A nanobody against a cyclic diguanosine monophosphate-binding protein

An isoleucine near the C terminus of the target, a cyclic diguanosine monophosphate-binding protein, presented its branched side chain to both the framework and the third complementarity-determining region (CDR3) of a nanobody. Variants of this nanobody were ranked one substitution at a time. No experiment stood behind the structures or the binding outcomes; all were computed predictions.

Target sequence: MTDSHAERRRFKRIAFDAKTDVKQGDNSWKVQLVDLSLKGLLIEKPERWSADPAQPFEVDIRLSSDVHVKMDVEMTHDHNQQLGFVCRHIGLESISHLRRLIELNLGDPAELDRELAALIEL

Starting nanobody: EVQLVESGGGLVKPGGSLRLSCAASGFTMIPLAMAWFRQAPGKEREFVSLIEDDGKTYYADSVKGRFTISRDNAKNSLYLQMNSLRAEDTAVYYCAALILRRVGSGYRMISVWGQGTLVTVSS

This is the structural model for those sequences.
Amino acid sequence: MTDSHAERRRFKRIAFDAKTDVKQGDNSWKVQLVDLSLKGLLIEKPERWSADPAQPFEVDIRLSSDVHVKMDVEMTHDHNQQLGFVCRHIGLESISHLRRLIELNLGDPAELDRELAALIEL
Amino acid sequence: EVQLVESGGGLVKPGGSLRLSCAASGFTMIPLAMAWFRQAPGKEREFVSLIEDDGKTYYADSVKGRFTISRDNAKNSLYLQMNSLRAEDTAVYYCAALILRRVGSGYRMISVWGQGTLVTVSS
């Protein structure tokens, strides 16, 4: 069984199975991560989604027992039972984990550079 | 405030060389990446070259082997050495950087752009 990469957007996306929690105020959802990049993330829309899309969210993506990516995000898409978010704030540890994940997980050393160039152009 | 100022553009004949410079100021940390982009008249802006904070470089296929990106962290300057220039290289060249700006207890990634410098390659 191979991990597949689904590219639907300008940035290359990484699809993988990671425990992901999304929070807004007192509400919290355990969600399925569809894609993760330096720009943000894509998730499957939860069954009981009752969030205010105009307000920020907190995301915690557990990549392994010791590695988390935590972000403050804003929702940008609600389409085809998927929700898209862009990253607004992120910690230094989380940036480091994302950069390493992109570099190592794809096996293409130029992929990180392509994502960096795409982020600059936004 | 972070600022980027390009220089070194001008008129050059095909086959010639130019070296572009980008003076950077106001950085409190080394940028995650710095890059050159270019925009020819009537065309979309396009990626030229990028250098990461650790010195790793990356080039668009159209410029590989002809252009060399480099950075001098002590001088806060980015360079683009352009050799074997062609008419297709005619464009306004932009310096850009991806930086971290502190926001509360975390960071926001933002891009900063220079004003551009014109390179014209013509007989």

Residues are numbered sequentially along each chain, not by an antibody scheme. The target's isoleucine, Ile120, shared a helical surface with Leu116, Ala117 and Leu119, bordered by Arg99 and Asp113. The nanobody's CDR3 also reached a target strand running from Arg88 to Ile90.

The first design carried p.Leu50Ala in CDR2, where the leucine had rested against the target's Asp113, Leu116 and Ala117. Against the starting nanobody, predicted binding was far weaker. No reliable complex emerged, perhaps because alanine was too short to cover this part of the helix, and the leucine stayed.

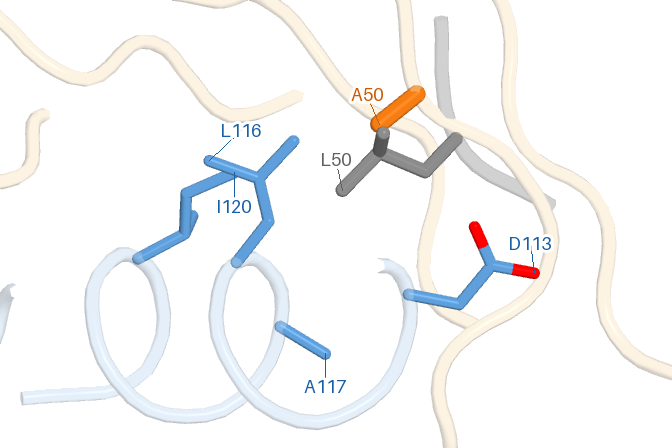
The p.Leu50Ala site, with the old side chain gray, the new one orange, and target Asp113, Leu116, Ala117 and Ile120 blue. Dashes in these pictures mark polar contacts in a single prediction; some don't hold up in repeat predictions, and the text doesn't count them.

The substitution p.Tyr58His replaced a CDR2 ring that lay across the target's Ala110, Asp113 and Arg114. Here, modelled binding stayed about where it was. Histidine touched only Asp113, but binder Arg45 gained a salt bridge to target Glu121, and binder Trp113 a hydrogen bond to the backbone of target Ile120. These gains may have offset the smaller ring. Tyrosine was retained.

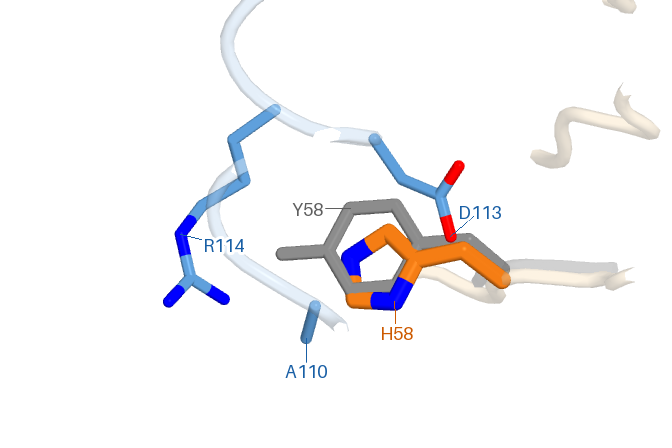
The p.Tyr58His site with target Ala110, Asp113 and Arg114.

In CDR3, p.Leu98Arg changed a residue in contact with the target's Leu119 and Ile120. This mutant was expected to bind far less avidly than the start, still the best design so far. It could not be placed on the target with confidence and was set aside. Burying a charge among aliphatic side chains was the likely cost.

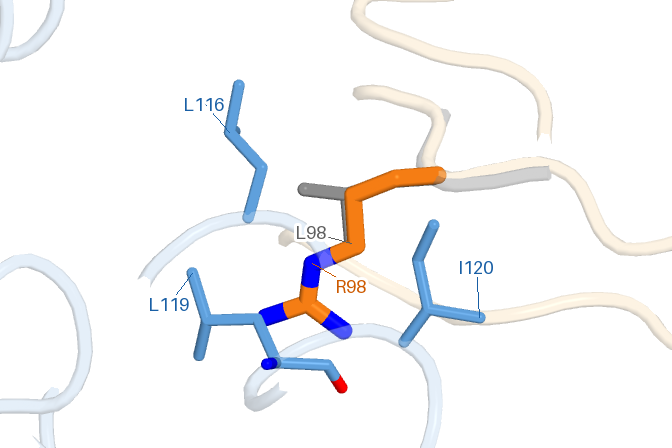
The p.Leu98Arg variant laid onto the earlier pose, with target Leu116, Leu119 and Ile120.

Further along CDR3, p.Arg108Gln replaced an arginine that sat close to the target's Arg88. Carrying it, the nanobody was predicted to be a stronger binder than the start. Glutamine only grazed the target's Arg88 and His89, so the benefit probably came from relieving repulsion between two positive charges. This became the best design so far.

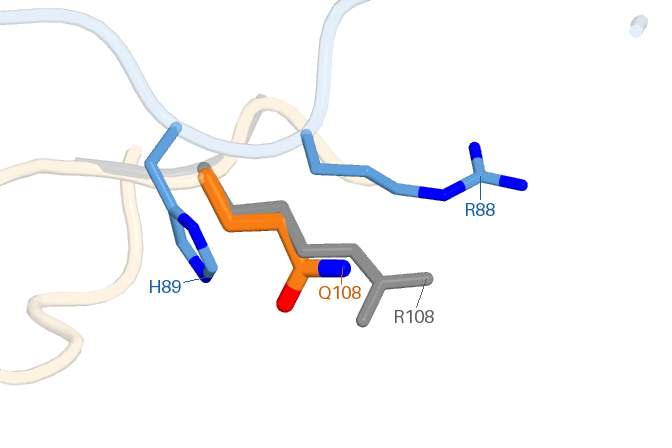
The p.Arg108Gln site with target Arg88 and His89.

In that design, CDR1 Met29 leaned on the target's Leu92. When p.Met29Asp was introduced, computed binding declined. Aspartate found no lasting partner, and the contact with target Ile95 passed from binder Leu100 to binder Met109. A short, charged side chain was presumably a poor companion for leucine, and methionine was kept.

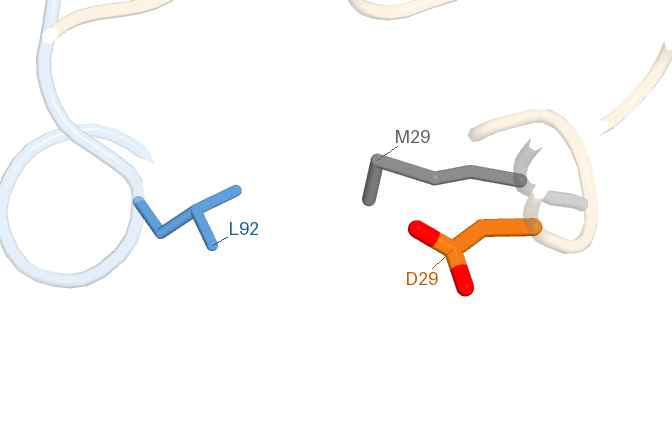
The p.Met29Asp site with target Leu92.

The substitution p.Leu98Phe returned to the CDR3 leucine beside the target's Leu119 and Ile120. Compared with the best design so far, predicted binding was far weaker. The variant had no dependable bound arrangement and was dropped. Since phenylalanine is nonpolar yet fared like arginine, size and shape probably mattered here as well as hydrophobicity.

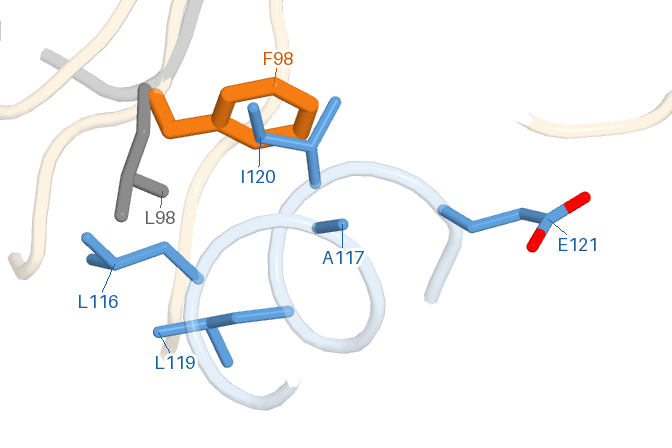
The p.Leu98Phe variant laid onto the earlier pose, with target Leu116, Ala117, Leu119, Ile120 and Glu121.

In CDR2, p.Lys56Arg altered a lysine that formed salt bridges with the target's Glu103 and Asp113 and a hydrogen bond to the backbone of its Pro109. Modelled binding remained much as before. Arginine kept only the Asp113 bridge, suggesting that a positive charge near this acidic patch sufficed. Lysine stayed.

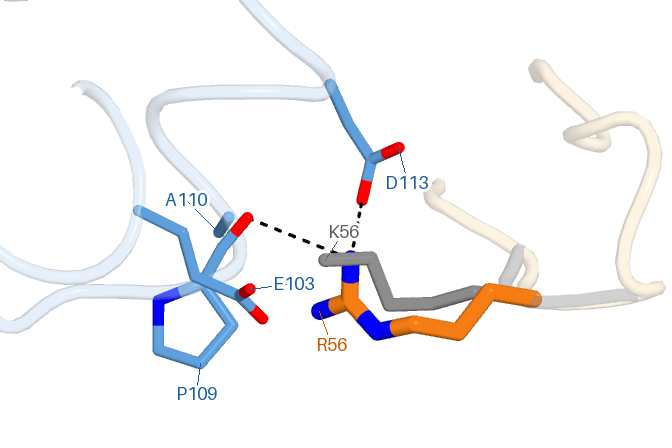
The p.Lys56Arg site with target Glu103, Pro109, Ala110 and Asp113.

Next, p.Leu50Ala was made in the nanobody bearing Gln108, shortening the side chain that met the target's Asp113, Leu116 and Ala117. The mutant was expected to bind far less avidly than the best design so far. Again no trustworthy complex resulted, consistent with a need for leucine's bulk in either background, and the substitution was discarded.

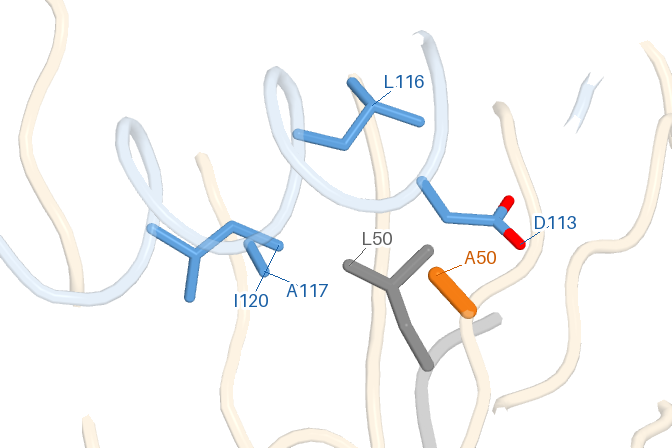
The p.Leu50Ala site with target Asp113, Leu116, Ala117 and Ile120.

The substitution p.Ser111Gly removed a CDR3 side chain that touched the target's Ile120 and hydrogen-bonded to its backbone. With glycine, the nanobody was predicted to be a stronger binder than the best design so far. Gly111 merely brushed the target's Leu119 and Ile120, while binder Leu98 gained contact with target Leu116. The extra room may have let the helix settle more snugly, outweighing the lost hydrogen bond. Gly111 was carried forward with Gln108.

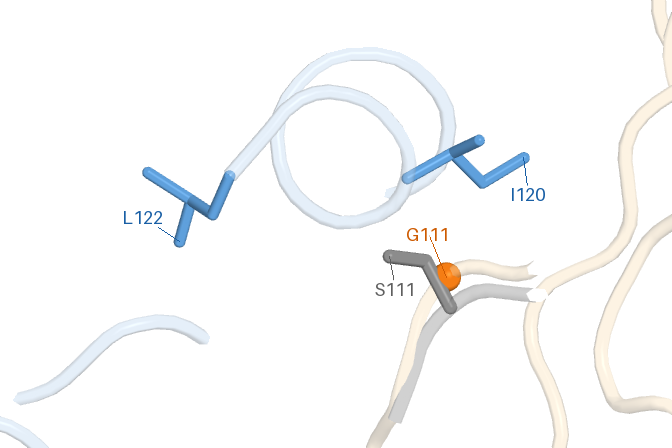
The p.Ser111Gly site with target Ile120 and Leu122.

Binder Tyr58 now covered the target's Ala110, Asp113 and Arg114 and also hydrogen-bonded to that arginine. When p.Tyr58Lys was introduced, computed binding declined sharply. No convincing pose was found, and tyrosine was kept. Lysine lacks the flat ring shared by tyrosine and histidine, and its charge may have been unwelcome beside target Arg114.

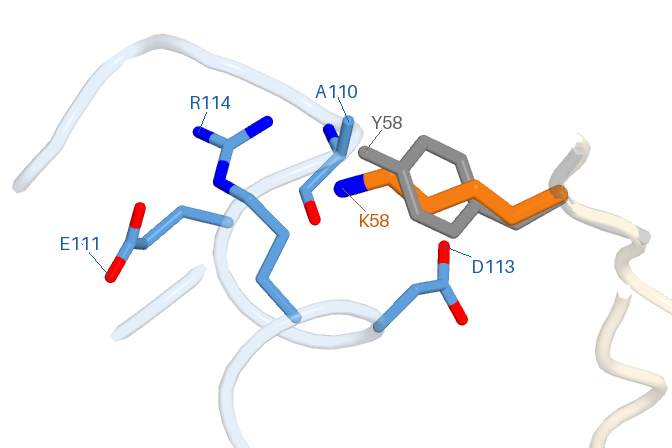
The p.Tyr58Lys variant laid onto the earlier pose, with target Ala110, Glu111, Asp113 and Arg114.

In CDR3, p.Tyr107Asp replaced a tyrosine that lay against the target's Leu92 and shared a main-chain hydrogen bond with its Ile90. Relative to the best design so far, predicted binding was far weaker. The variant's position on the target was uncertain, and it went no further. Aspartate could in principle make the same backbone bond, so trading a broad ring for a charge beside leucine was the likelier cause.

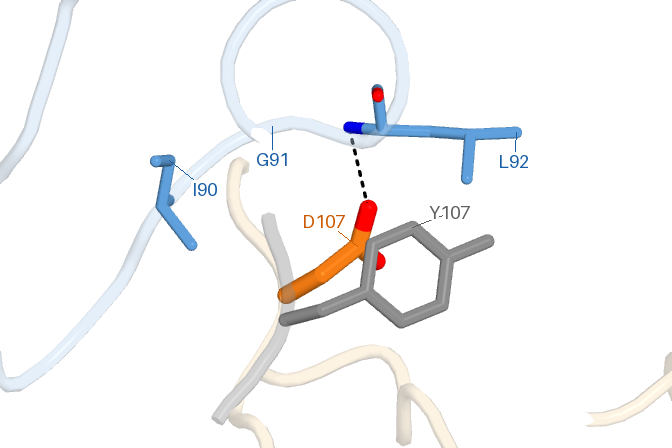
The p.Tyr107Asp site with target Ile90, Gly91 and Leu92.

At the base of CDR3, p.Ala96Glu changed an alanine that scarcely reached the target's Ile120. In this case, modelled binding got much worse. No reliable complex was obtained, and alanine stayed. Its light contact may have concealed a tight space with no room for a longer, charged side chain.

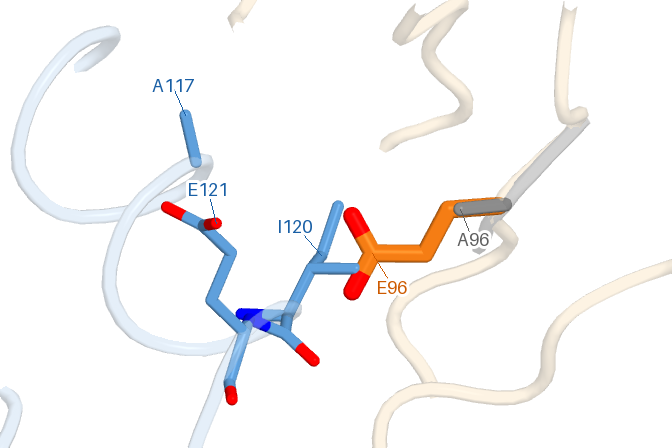
The p.Ala96Glu variant laid onto the earlier pose, with target Ala117, Ile120 and Glu121.

The substitution p.Gly106Leu added a side chain where CDR3 had only skimmed the target's Ile90. This mutant was expected to bind far more avidly than the best design so far. The leucine settled against the target's His89 and Ile90, although binder Glu52 lost its packing against target Asp113. Burial of additional strand surface probably supplied the gain. Leu106 joined Gln108 and Gly111 in the new best design so far.

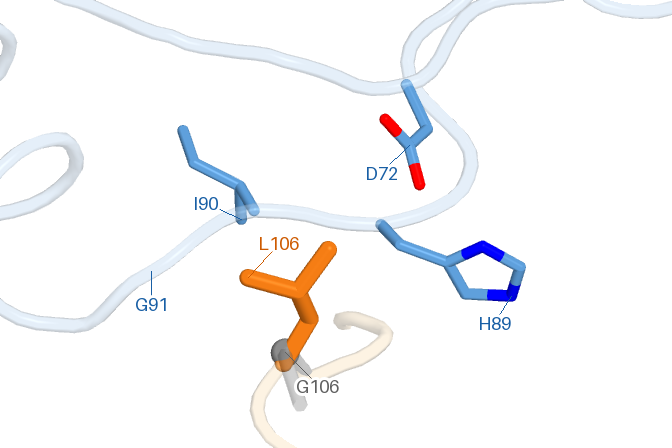
The p.Gly106Leu site with target Asp72, His89, Ile90 and Gly91.

On this background, p.Lys56Arg replaced a lysine that engaged the target's Asp113 and the backbone of its Pro109. Carrying arginine, the nanobody was predicted to bind about as well as the best design so far. The new side chain paired with target Glu103 but also approached target Arg99, so attraction and repulsion may have left the balance little changed. Lysine was again retained.

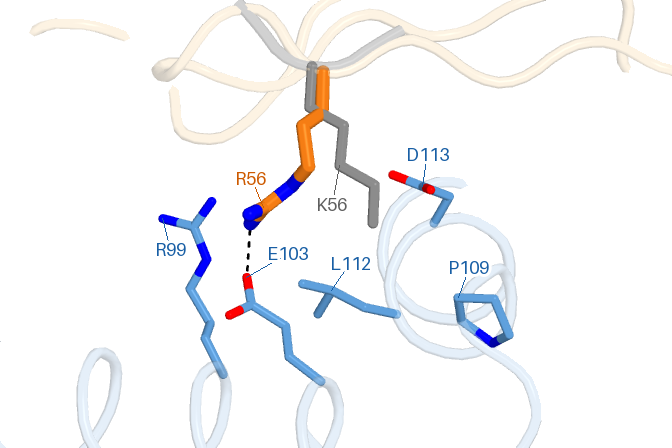
The p.Lys56Arg site with target Arg99, Glu103, Pro109, Leu112 and Asp113.

Binder Tyr107 still touched the target's Leu92 and bonded to the backbone of its Ile90. When p.Tyr107Ile was introduced, computed binding declined. Isoleucine preserved the backbone bond and met the target's Ile90, Leu92 and Ile95; binder Leu106 reached target Asp72, while binder Leu100 lost target Ile95. These contacts did not readily explain the decline, though the aromatic ring may simply have fitted better. Tyrosine stayed.

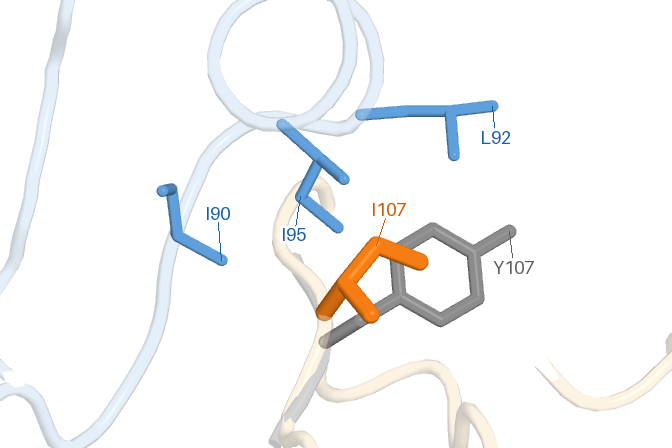
The p.Tyr107Ile site with target Ile90, Leu92 and Ile95.

In CDR2, p.Glu52Leu replaced a glutamate that formed a salt bridge with the target's Arg99, touched its Leu116 and lay near its similarly charged Asp113. Against the best design so far, predicted binding was far weaker. Leucine rested on Arg99, while binder Asp54 gained a bridge to that arginine but came close to target Glu103. Binder Met29, Ala33 and Leu50 lost contact with target Leu92, Leu116 and Asp113, respectively. The glutamate, which was kept, had probably helped hold the wider interface in register.

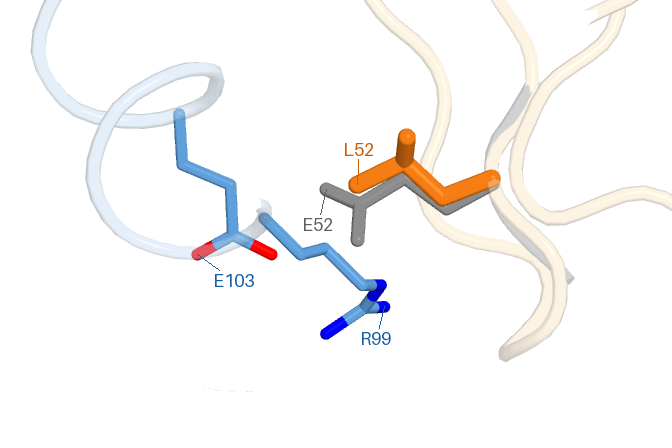
The p.Glu52Leu site, the old binder laid onto the new pose, with target Arg99 and Glu103.

The substitution p.Tyr58Lys was also made in the nanobody bearing Leu106, where the tyrosine spanned the target's Ala110, Asp113 and Arg114. Here, modelled binding got much worse. Lysine held no stable contact, binder Ala33 and Leu50 parted from target Leu116 and Asp113, respectively, and binder Lys56 lost its hydrogen bond to target Pro109. The ring seemed to help seat its neighbours, and it was retained.

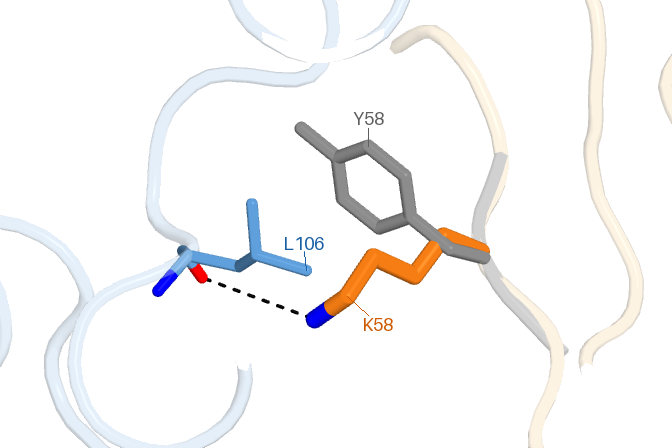
The p.Tyr58Lys site, the old binder laid onto the new pose, with target Leu106.

The best design overall combined p.Gly106Leu, p.Arg108Gln and p.Ser111Gly. It was predicted to bind far better than the start, and its interface was modelled with confidence.

Final nanobody: EVQLVESGGGLVKPGGSLRLSCAASGFTMIPLAMAWFRQAPGKEREFVSLIEDDGKTYYADSVKGRFTISRDNAKNSLYLQMNSLRAEDTAVYYCAALILRRVGSLYQMIGVWGQGTLVTVSS

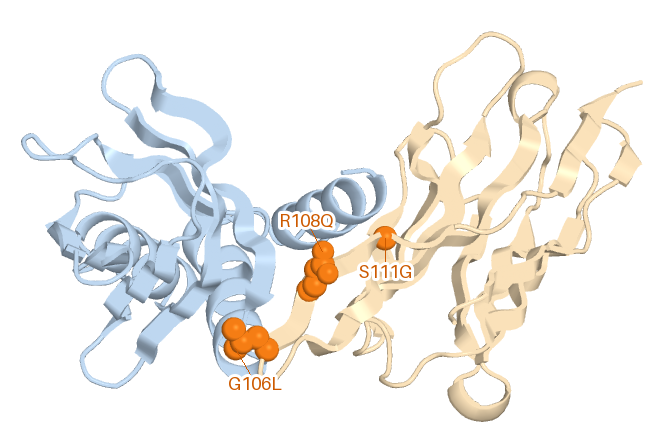
The whole final complex, with the target pale blue, the binder pale orange and the side chains that differ from the start as orange spheres.

Taken together, the predictions favored a closely fitted nonpolar surface against the target helix from Leu116 to Ile120. Binder Leu50 and Leu98 supplied it, alongside the framework's Phe37, Phe47 and Trp113, which were never varied, with small residues preferred at binder positions 96 and 111. Along the target's Arg88 to Leu92, they favored a binder with leucine at 106, tyrosine at 107, methionine at 29 and neutral glutamine at 108. At the charged border, they favored binder Glu52 opposite target Arg99 and a ring at binder position 58, while position 56 accepted lysine or arginine. The binder changes to avoid, by the same predictions, were shrinking Leu50, enlarging Leu98, replacing Glu52 with a nonpolar residue, giving up the ring at 58 or 107, and placing a charge against the target's Leu92 or Ile120.